User: The target is the large ribosomal subunit protein uL10 from the Terrabacteria group, possibly one domain of it, and the binder is an 86-residue minibinder. Everything said here about structure and binding is computed, not measured.
Target sequence: MKSSILEQKQSQVAALVERINSAKTIVAFDYLGLSVAAFTKLRNELRKEGCDVAVFKNNIARRAVTDLGMESLAEALVGGKALAFGYTDVIAPARVVYTFAKDNPKVKMSVGIIEGKAATAEEITALATLPSYETLLTQLAAGLLMPLRELAIGLNMISSEQEAA
Starting binder: DNLEELRRRRRRLERRIIRLFREIIRGLRRLIELMAMGGQGSMRTVELLMRLQELRIELTNAIREFIRVLREIREEEREEERRRNQ

Computed backbone of the complex, before any changes:
Amino acid sequence: MKSSILEQKQSQVAALVERINSAKTIVAFDYLGLSVAAFTKLRNELRKEGCDVAVFKNNIARRAVTDLGMESLAEALVGGKALAFGYTDVIAPARVVYTFAKDNPKVKMSVGIIEGKAATAEEITALATLPSYETLLTQLAAGLLMPLRELAIGLNMISSEQEAA
Amino acid sequence: DNLEELRRRRRRLERRIIRLFREIIRGLRRLIELMAMGGQGSMRTVELLMRLQELRIELTNAIREFIRVLREIREEEREEERRRNQ
């Protein structure tokens, strides 16, 4: 009985470690008091961004971060914490949770992991406020020729002024 | 004098514009390399994209100032020529 329970916990820890290693960013957040409907809404918003969310027992989550050499995170993984996982965009899980927390005060961001490195709540919040990868790429594509356009317009205006004189 | 100061400023802006173009091209090459290595959505790629956006804005502003200085130089050259012809 004890041996089976220990094997089950070890398996859960190993699975969580693999999941953490596959993600670019993990965000821990407080969720206690959040309705099932609100949590489902958050899960759906995360899925739209290539993320997911799950709740883990604190002892499993604390052991997983300790096994990964991030013992400092274990102190923050107390109480009712959920983990949001971002697999494709380093910013996405932090942005979605941050935005959701604005309208849902029961949700508070805590610590996390950014590309295999432990991150404080302040670092996760700073990440959350950056433009998304897709926004930045779109802005680059849309504005890449703007300097050339400005030069062409400016030189044309100067040439037109000379002809009118 | 004012005309020579404007010409010095024009030359400084030319050098800055060329430097900014070079930095943007280097950044774009690095972005292509990161994308080829599967770096989409990484923090390094995000930081590079943010730097490229900053460089683009700086370049646009430098070009606008360069055009303004060119216009001022032409006005000063016209005024200097009028003084010489009197």
How does the starting design sit on the target?

Advisor: Mostly through its second helix, which lies along a largely nonpolar helical surface of the target. The binder's Val46, Leu49 and Met50 cover target residues such as Ile91, Leu130, Tyr133, Leu136 and Leu137. Further along, Leu52, Arg56, Leu59 and Ile63 run past Leu140, Gly143, Pro147, Glu150 and Leu151, and Ile67 and Leu70 reach Ile158. Binder Arg64 and Arg71 form salt bridges with target Glu150 and Glu161. Just before this helix, a loop places Gln40 against Tyr133, while the backbone of Gly41 hydrogen-bonds to the backbone of Val90.

User: Take Q40D in that loop together with M50L on helix 2. What happens?

Advisor: Predicted affinity increases, and this candidate becomes the running best. Gln40 only rests on the target's Tyr133; Asp40 keeps that contact and adds a hydrogen bond to it. Leu50 holds the same two target leucines, 130 and 136, that Met50 did. The new hydrogen bond may help, but the mutations come as a pair, so neither can be given the credit.

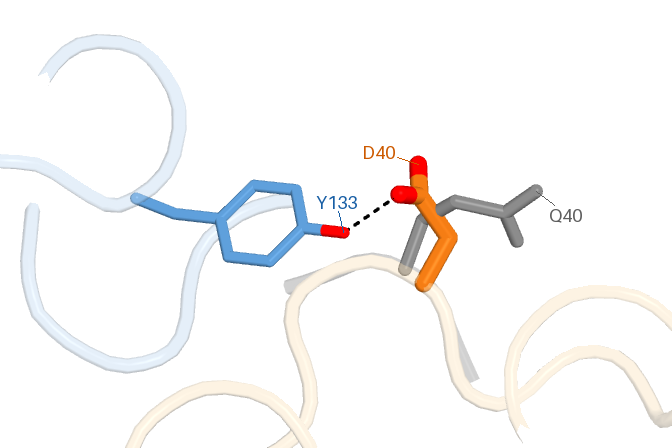
Q40D beside the target's Tyr133, with the old side chain in gray, the new one in orange and the target residue in blue. Each close-up shows one of several predicted models, with close polar atoms joined by dashes; the text follows the consensus of the predictions, so the two can differ.

User: Near the far end of helix 2, Leu70 sits on the target's Ile158. What does L70Q do there?

Advisor: It is predicted to bind worse, so the running best stands. Gln70 still reaches Ile158, but neighbouring contacts thin out: binder Phe66 loses Leu151 and Ile67 loses Leu155. A likely reason is polarity, since glutamine's amide gains little from sitting against isoleucine.

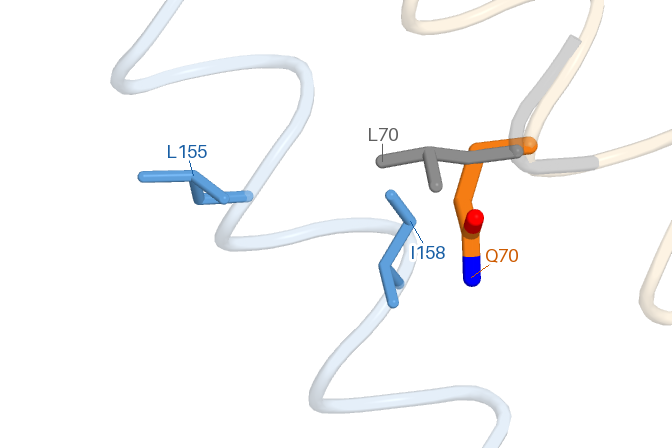
L70Q near the target's Leu155 and Ile158.

User: Now S42N in the loop with T60W in the middle of helix 2. Ser42 has only marginal contact with target Lys24, Val90 and Glu115, while Thr60 touches Glu150.

Advisor: This candidate underperforms the running best in silico. Asn42 remains marginal and Trp60 still meets Glu150, but binder Arg64 loses its salt bridge to that same glutamate. Tryptophan's bulk may disturb the pairing, though the two mutations are not separated here.

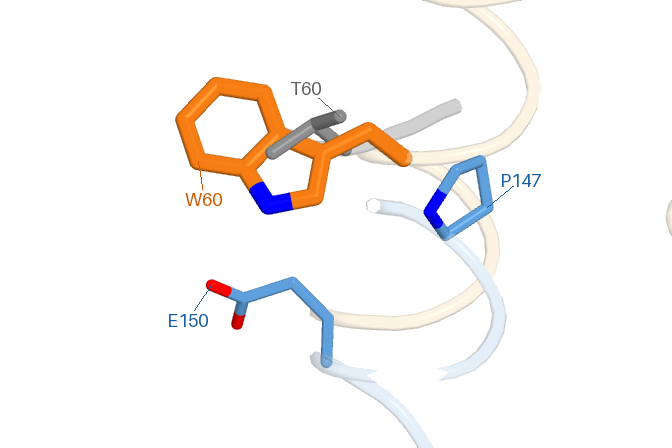
T60W near the target's Pro147 and Glu150.

User: Leu49 and Leu52 both face the target's leucine-rich stretch, Leu49 touching Tyr133, Leu136, Leu137 and Leu140, and Leu52 touching Leu140. What if both become phenylalanine, L49F and L52F?

Advisor: The modelled interface deteriorates badly, to the point that the prediction no longer settles on a reliable placement for the binder. That leaves no new contacts worth reading. Phenylalanine is as nonpolar as leucine but larger, so two at once may be more than this surface can accommodate. Which one does the harm is unknown.

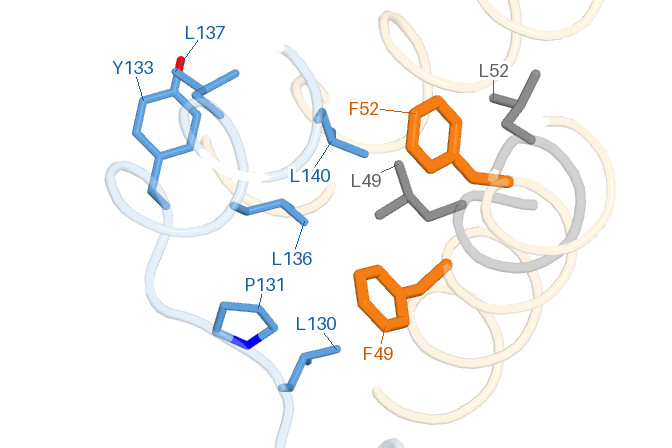
L49F and L52F among the target's Leu130, Pro131, Tyr133, Leu136, Leu137 and Leu140.

User: Back to position 70, this time with a nonpolar swap: L70I.

Advisor: Predicted affinity is essentially unchanged, and the running best keeps Leu70. Ile70 still covers the target's Ile158, and the one listed loss is binder Phe66's contact with Leu151. Leucine and isoleucine are similar in size and equally greasy, which plausibly explains the tie. Set beside L70Q, it suggests that nonpolar character matters more here than exact shape.

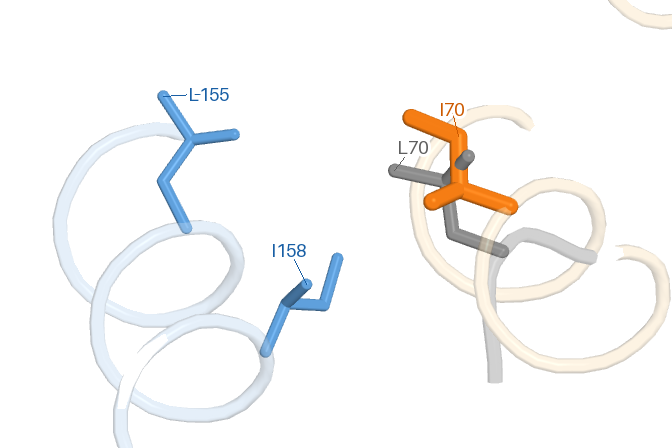
L70I near the target's Leu155 and Ile158.

User: Val46, near the start of helix 2, touches the target's Val90 and Ile91. How does V46M fare?

Advisor: It is predicted to bind worse and is set aside. Met46 keeps Ile91 and adds Tyr133 and Leu136, but gives up Val90, and binder Leu49 loses Leu140. The contact list therefore looks no poorer overall and doesn't explain the result. One possibility is that methionine's long, flexible chain pays a cost to be held in place.

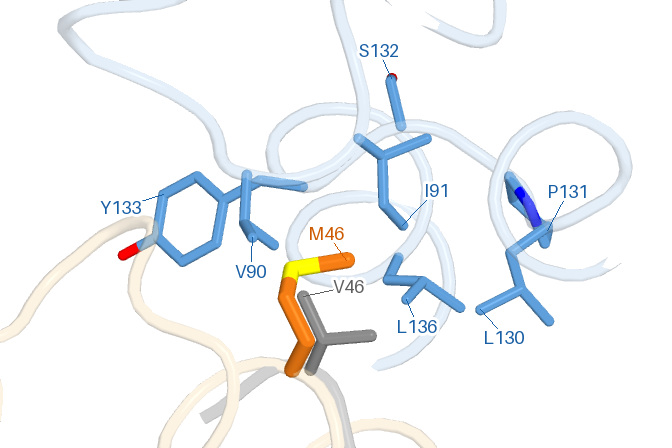
V46M among the target's Val90, Ile91, Leu130, Pro131, Ser132, Tyr133 and Leu136.

User: What about a subtler change at position 49, L49I alone?

Advisor: The modelled interface improves, and this candidate becomes the running best. Ile49 touches the same four target residues as Leu49: Tyr133, Leu136, Leu137 and Leu140. Around it, the binder's Thr45 and Val46 gain Tyr133 and Gln53 gains Leu140, while Leu50 gives up Leu136. As the direct contacts are identical, the gain probably comes from a small difference in shape. This is a single mutation, so the effect belongs to it.

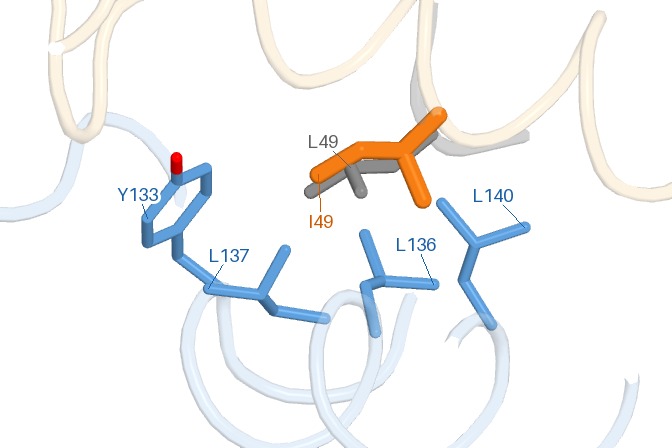
L49I against the target's Tyr133, Leu136, Leu137 and Leu140.

User: Then try V46I with I49L, which enlarges position 46 and returns position 49 to leucine.

Advisor: Predicted affinity decreases. Ile46 adds Leu136 to its contacts with the target's Ile91 and Tyr133, but Leu49 loses Leu140, and Asp40's hydrogen bond to Tyr133 disappears. Undoing the favorable isoleucine at 49 may account for some of the drop. What V46I contributes cannot be told from this pair.

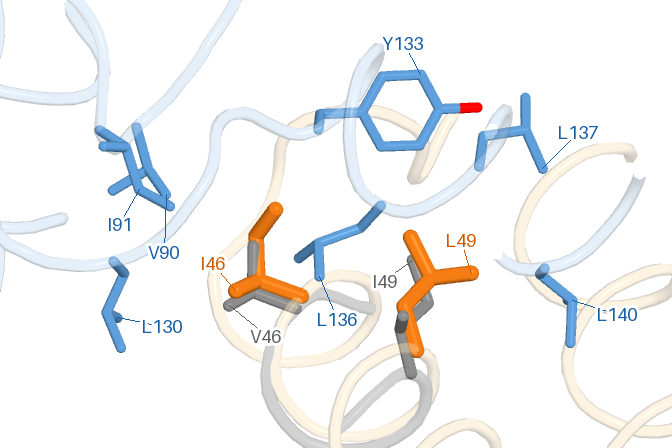
V46I and I49L among the target's Val90, Ile91, Leu130, Tyr133, Leu136, Leu137 and Leu140.

User: Gly41 contributes only backbone, pairing with the target's Val90. Would a large aromatic side chain, G41Y, add something?

Advisor: It adds contacts, yet the candidate underperforms the running best. Tyr41 lies against the target's Asp89 and Tyr133 and keeps the backbone hydrogen bond to Val90. In exchange, binder Asp40 loses both its hydrogen bond and its contact with Tyr133. The bulky newcomer may be displacing its neighbour, so the trade is unfavorable.

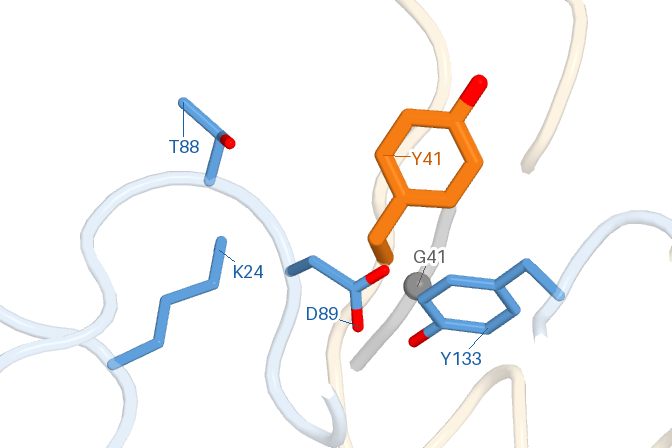
G41Y near the target's Lys24, Thr88, Asp89 and Tyr133.

User: Keep the glycine, then, and change both its neighbours: D40E and S42K.

Advisor: The prediction hardly moves, and the running best is retained. Glu40 still touches the target's Tyr133 but without the hydrogen bond, and Lys42 remains as marginal as Ser42 near Lys24, Val90 and Glu115. Glutamate preserves the negative charge, which may be why so little changes, although two small effects could also cancel. Either way, the hydrogen bond from position 40 doesn't look indispensable.

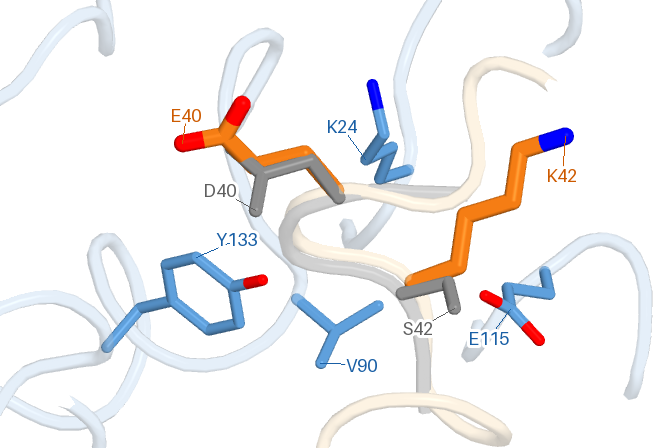
D40E and S42K near the target's Lys24, Val90, Glu115 and Tyr133.

User: And the same loop with G41V and S42Y?

Advisor: This one is predicted to bind far worse. Tyr42 gains contacts with the target's Val90 and Tyr133, but Val41 has no lasting contact, so the backbone hydrogen bond to Val90 is gone. Asp40 also loses Tyr133, and Val46 loses Ile91. Added bulk in this tight loop seems a likely cause, in line with G41Y, but the pair doesn't show which mutation matters more.

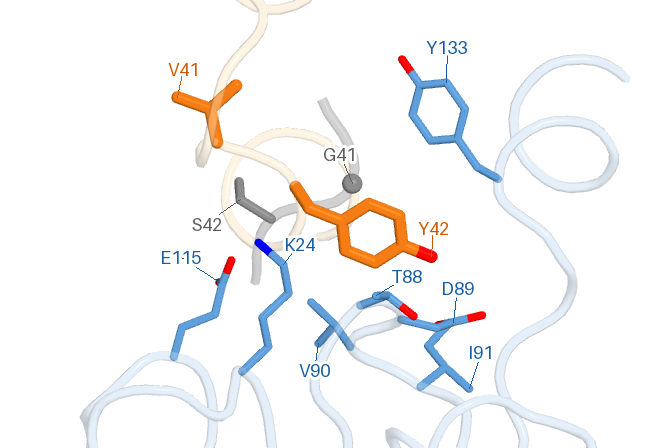
G41V and S42Y among the target's Lys24, Thr88, Asp89, Val90, Ile91, Glu115 and Tyr133.

User: Moving back along helix 2, consider L50V with I67D. Leu50 touches the target's Leu130, and Ile67 touches Gly154 and Ile158.

Advisor: Predicted affinity decreases, and the whole binder shifts on the target. Asp67 finds a salt bridge with the target's Arg149, but Ile67's nonpolar contacts vanish, and binder Arg56, Leu59 and Ile63 all lose Pro147. A charge where a greasy side chain used to sit is a plausible culprit; L50V may contribute too.

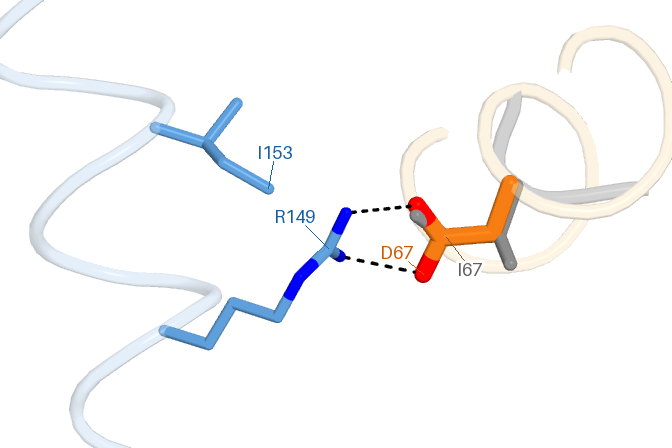
I67D near the target's Arg149 and Ile153, with the old binder laid onto the new pose.

User: Does methionine suit this helix any better, as L50M with I63M?

Advisor: No, the candidate is predicted to bind worse. Met50 still covers the target's Leu130. Met63 keeps Glu150 and Leu151 but loses the contact with Pro147 that Ile63 makes. Methionine is more flexible than either residue it replaces, which may weaken the packing, but the two positions are not tested apart.

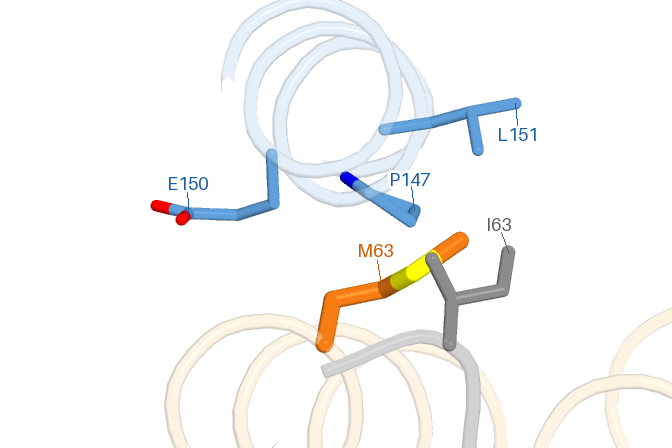
I63M near the target's Pro147, Glu150 and Leu151.

User: Two arginines remain to consider. Arg56 hydrogen-bonds to the backbone of the target's Gly143 and also touches Leu144 and Pro147, while Arg74 touches Ile158 and Gln162. What of R56L with R74L?

Advisor: This outperforms the running best in silico and replaces it. Leu56 gives up the hydrogen bond but keeps all three contacts, and Leu74 is left with only slight contact. Elsewhere, the side chain of Gln53 now hydrogen-bonds to the backbone of target Leu136, and Gly41's backbone to Tyr133. Position 56 faces mostly nonpolar neighbours, so leucine may simply be the better match there, though the pair leaves the credit shared.

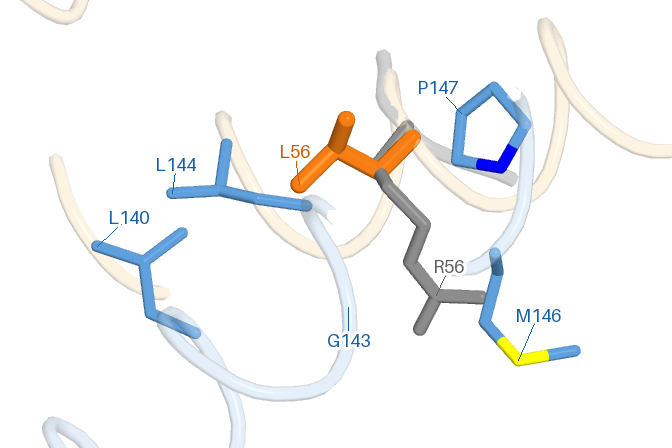
R56L among the target's Leu140, Gly143, Leu144, Met146 and Pro147.

User: On that new background, try D40L with R71Y.

Advisor: The modelled interface deteriorates sharply. Leu40 still touches the target's Tyr133 but cannot hydrogen-bond through its side chain. Tyr71 touches Glu161 but loses Arg71's salt bridge with it, and binder Glu75 now sits near that glutamate, like charge beside like. Losing the positive charge at 71 is a reasonable suspect, but the share due to D40L is unknown.

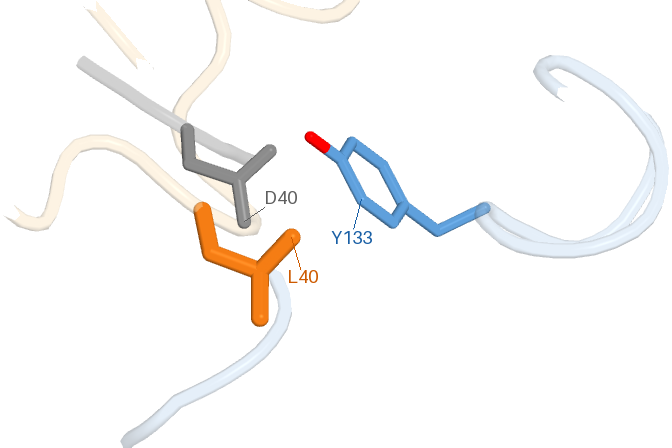
D40L beside the target's Tyr133.

User: And T45R with T60W, bringing tryptophan back to position 60? Thr45 touches the target's Tyr133; Thr60 touches Met146 and Glu150.

Advisor: It is predicted to bind far worse, and the running best holds. Both new side chains keep the old contacts, and Trp60 even adds a hydrogen bond to Glu150. The losses are near the loop, where binder Asp40, Gly41 and Val46 all let go of Tyr133. Two much larger side chains may be forcing a poorer fit, but the contacts don't say which is responsible.

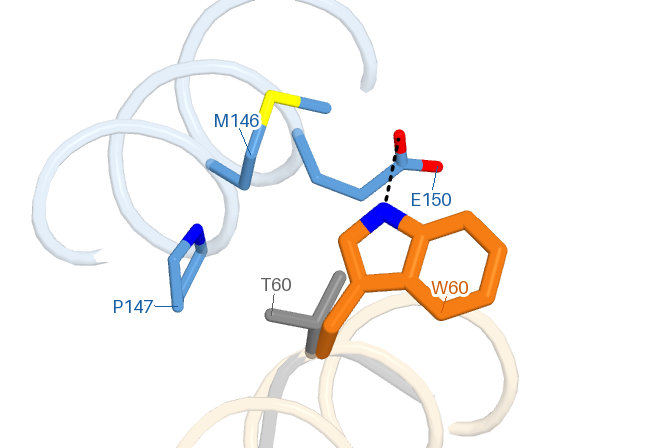
T60W near the target's Met146, Pro147 and Glu150.

User: Which design comes out on top, then?

Advisor: The candidate that brought in R56L and R74L. It carries five mutations relative to the start: Q40D, L49I, M50L, R56L and R74L. It is predicted to bind far better than the starting design, with a confidently modelled interface, though whether it binds in reality is unknown.
Final binder: DNLEELRRRRRRLERRIIRLFREIIRGLRRLIELMAMGGDGSMRTVELILRLQELLIELTNAIREFIRVLREILEEEREEERRRNQ

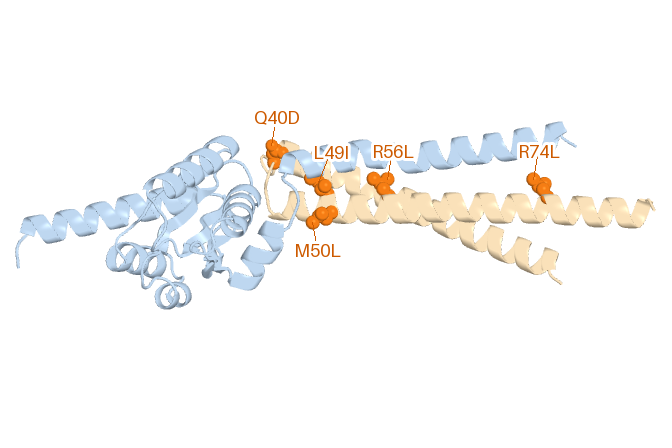
The whole final complex, with the target in pale blue, the binder in pale orange and the side chains that differ from the start as orange spheres.

User: So what does this target want from a binder?

Advisor: The predictions favor a helix with a continuous nonpolar face, set against the target's stretch from Leu127 to Ile158. Binder positions 46, 49, 50, 52, 56, 59, 63, 67 and 70 carry it, and they call for compact, greasy side chains. The clearest evidence comes from single mutations: isoleucine beats leucine at 49, valine beats methionine at 46, and at 70 leucine and isoleucine tie while glutamine loses. Leucine at 50 and 56 and isoleucine at 63 and 67 also look favorable, but those mutations were tried only in pairs.

At the edges, charge appears useful. Arg64 and Arg71 pair with the target's Glu150 and Glu161, and the candidates that lose either salt bridge do worse, though always with a second mutation present. In the loop, glycine at 41 is favored, because it lets the backbone meet Val90 without crowding Asp40. An acidic residue at 40 suits Tyr133, with aspartate and glutamate looking much alike.

What to avoid is mainly bulk and misplaced polarity: large side chains at 41, tryptophan at 60, paired phenylalanines at 49 and 52, and a charge at 67. Extra contacts are no guarantee either, since V46M and G41Y both gain some and are still predicted to bind worse.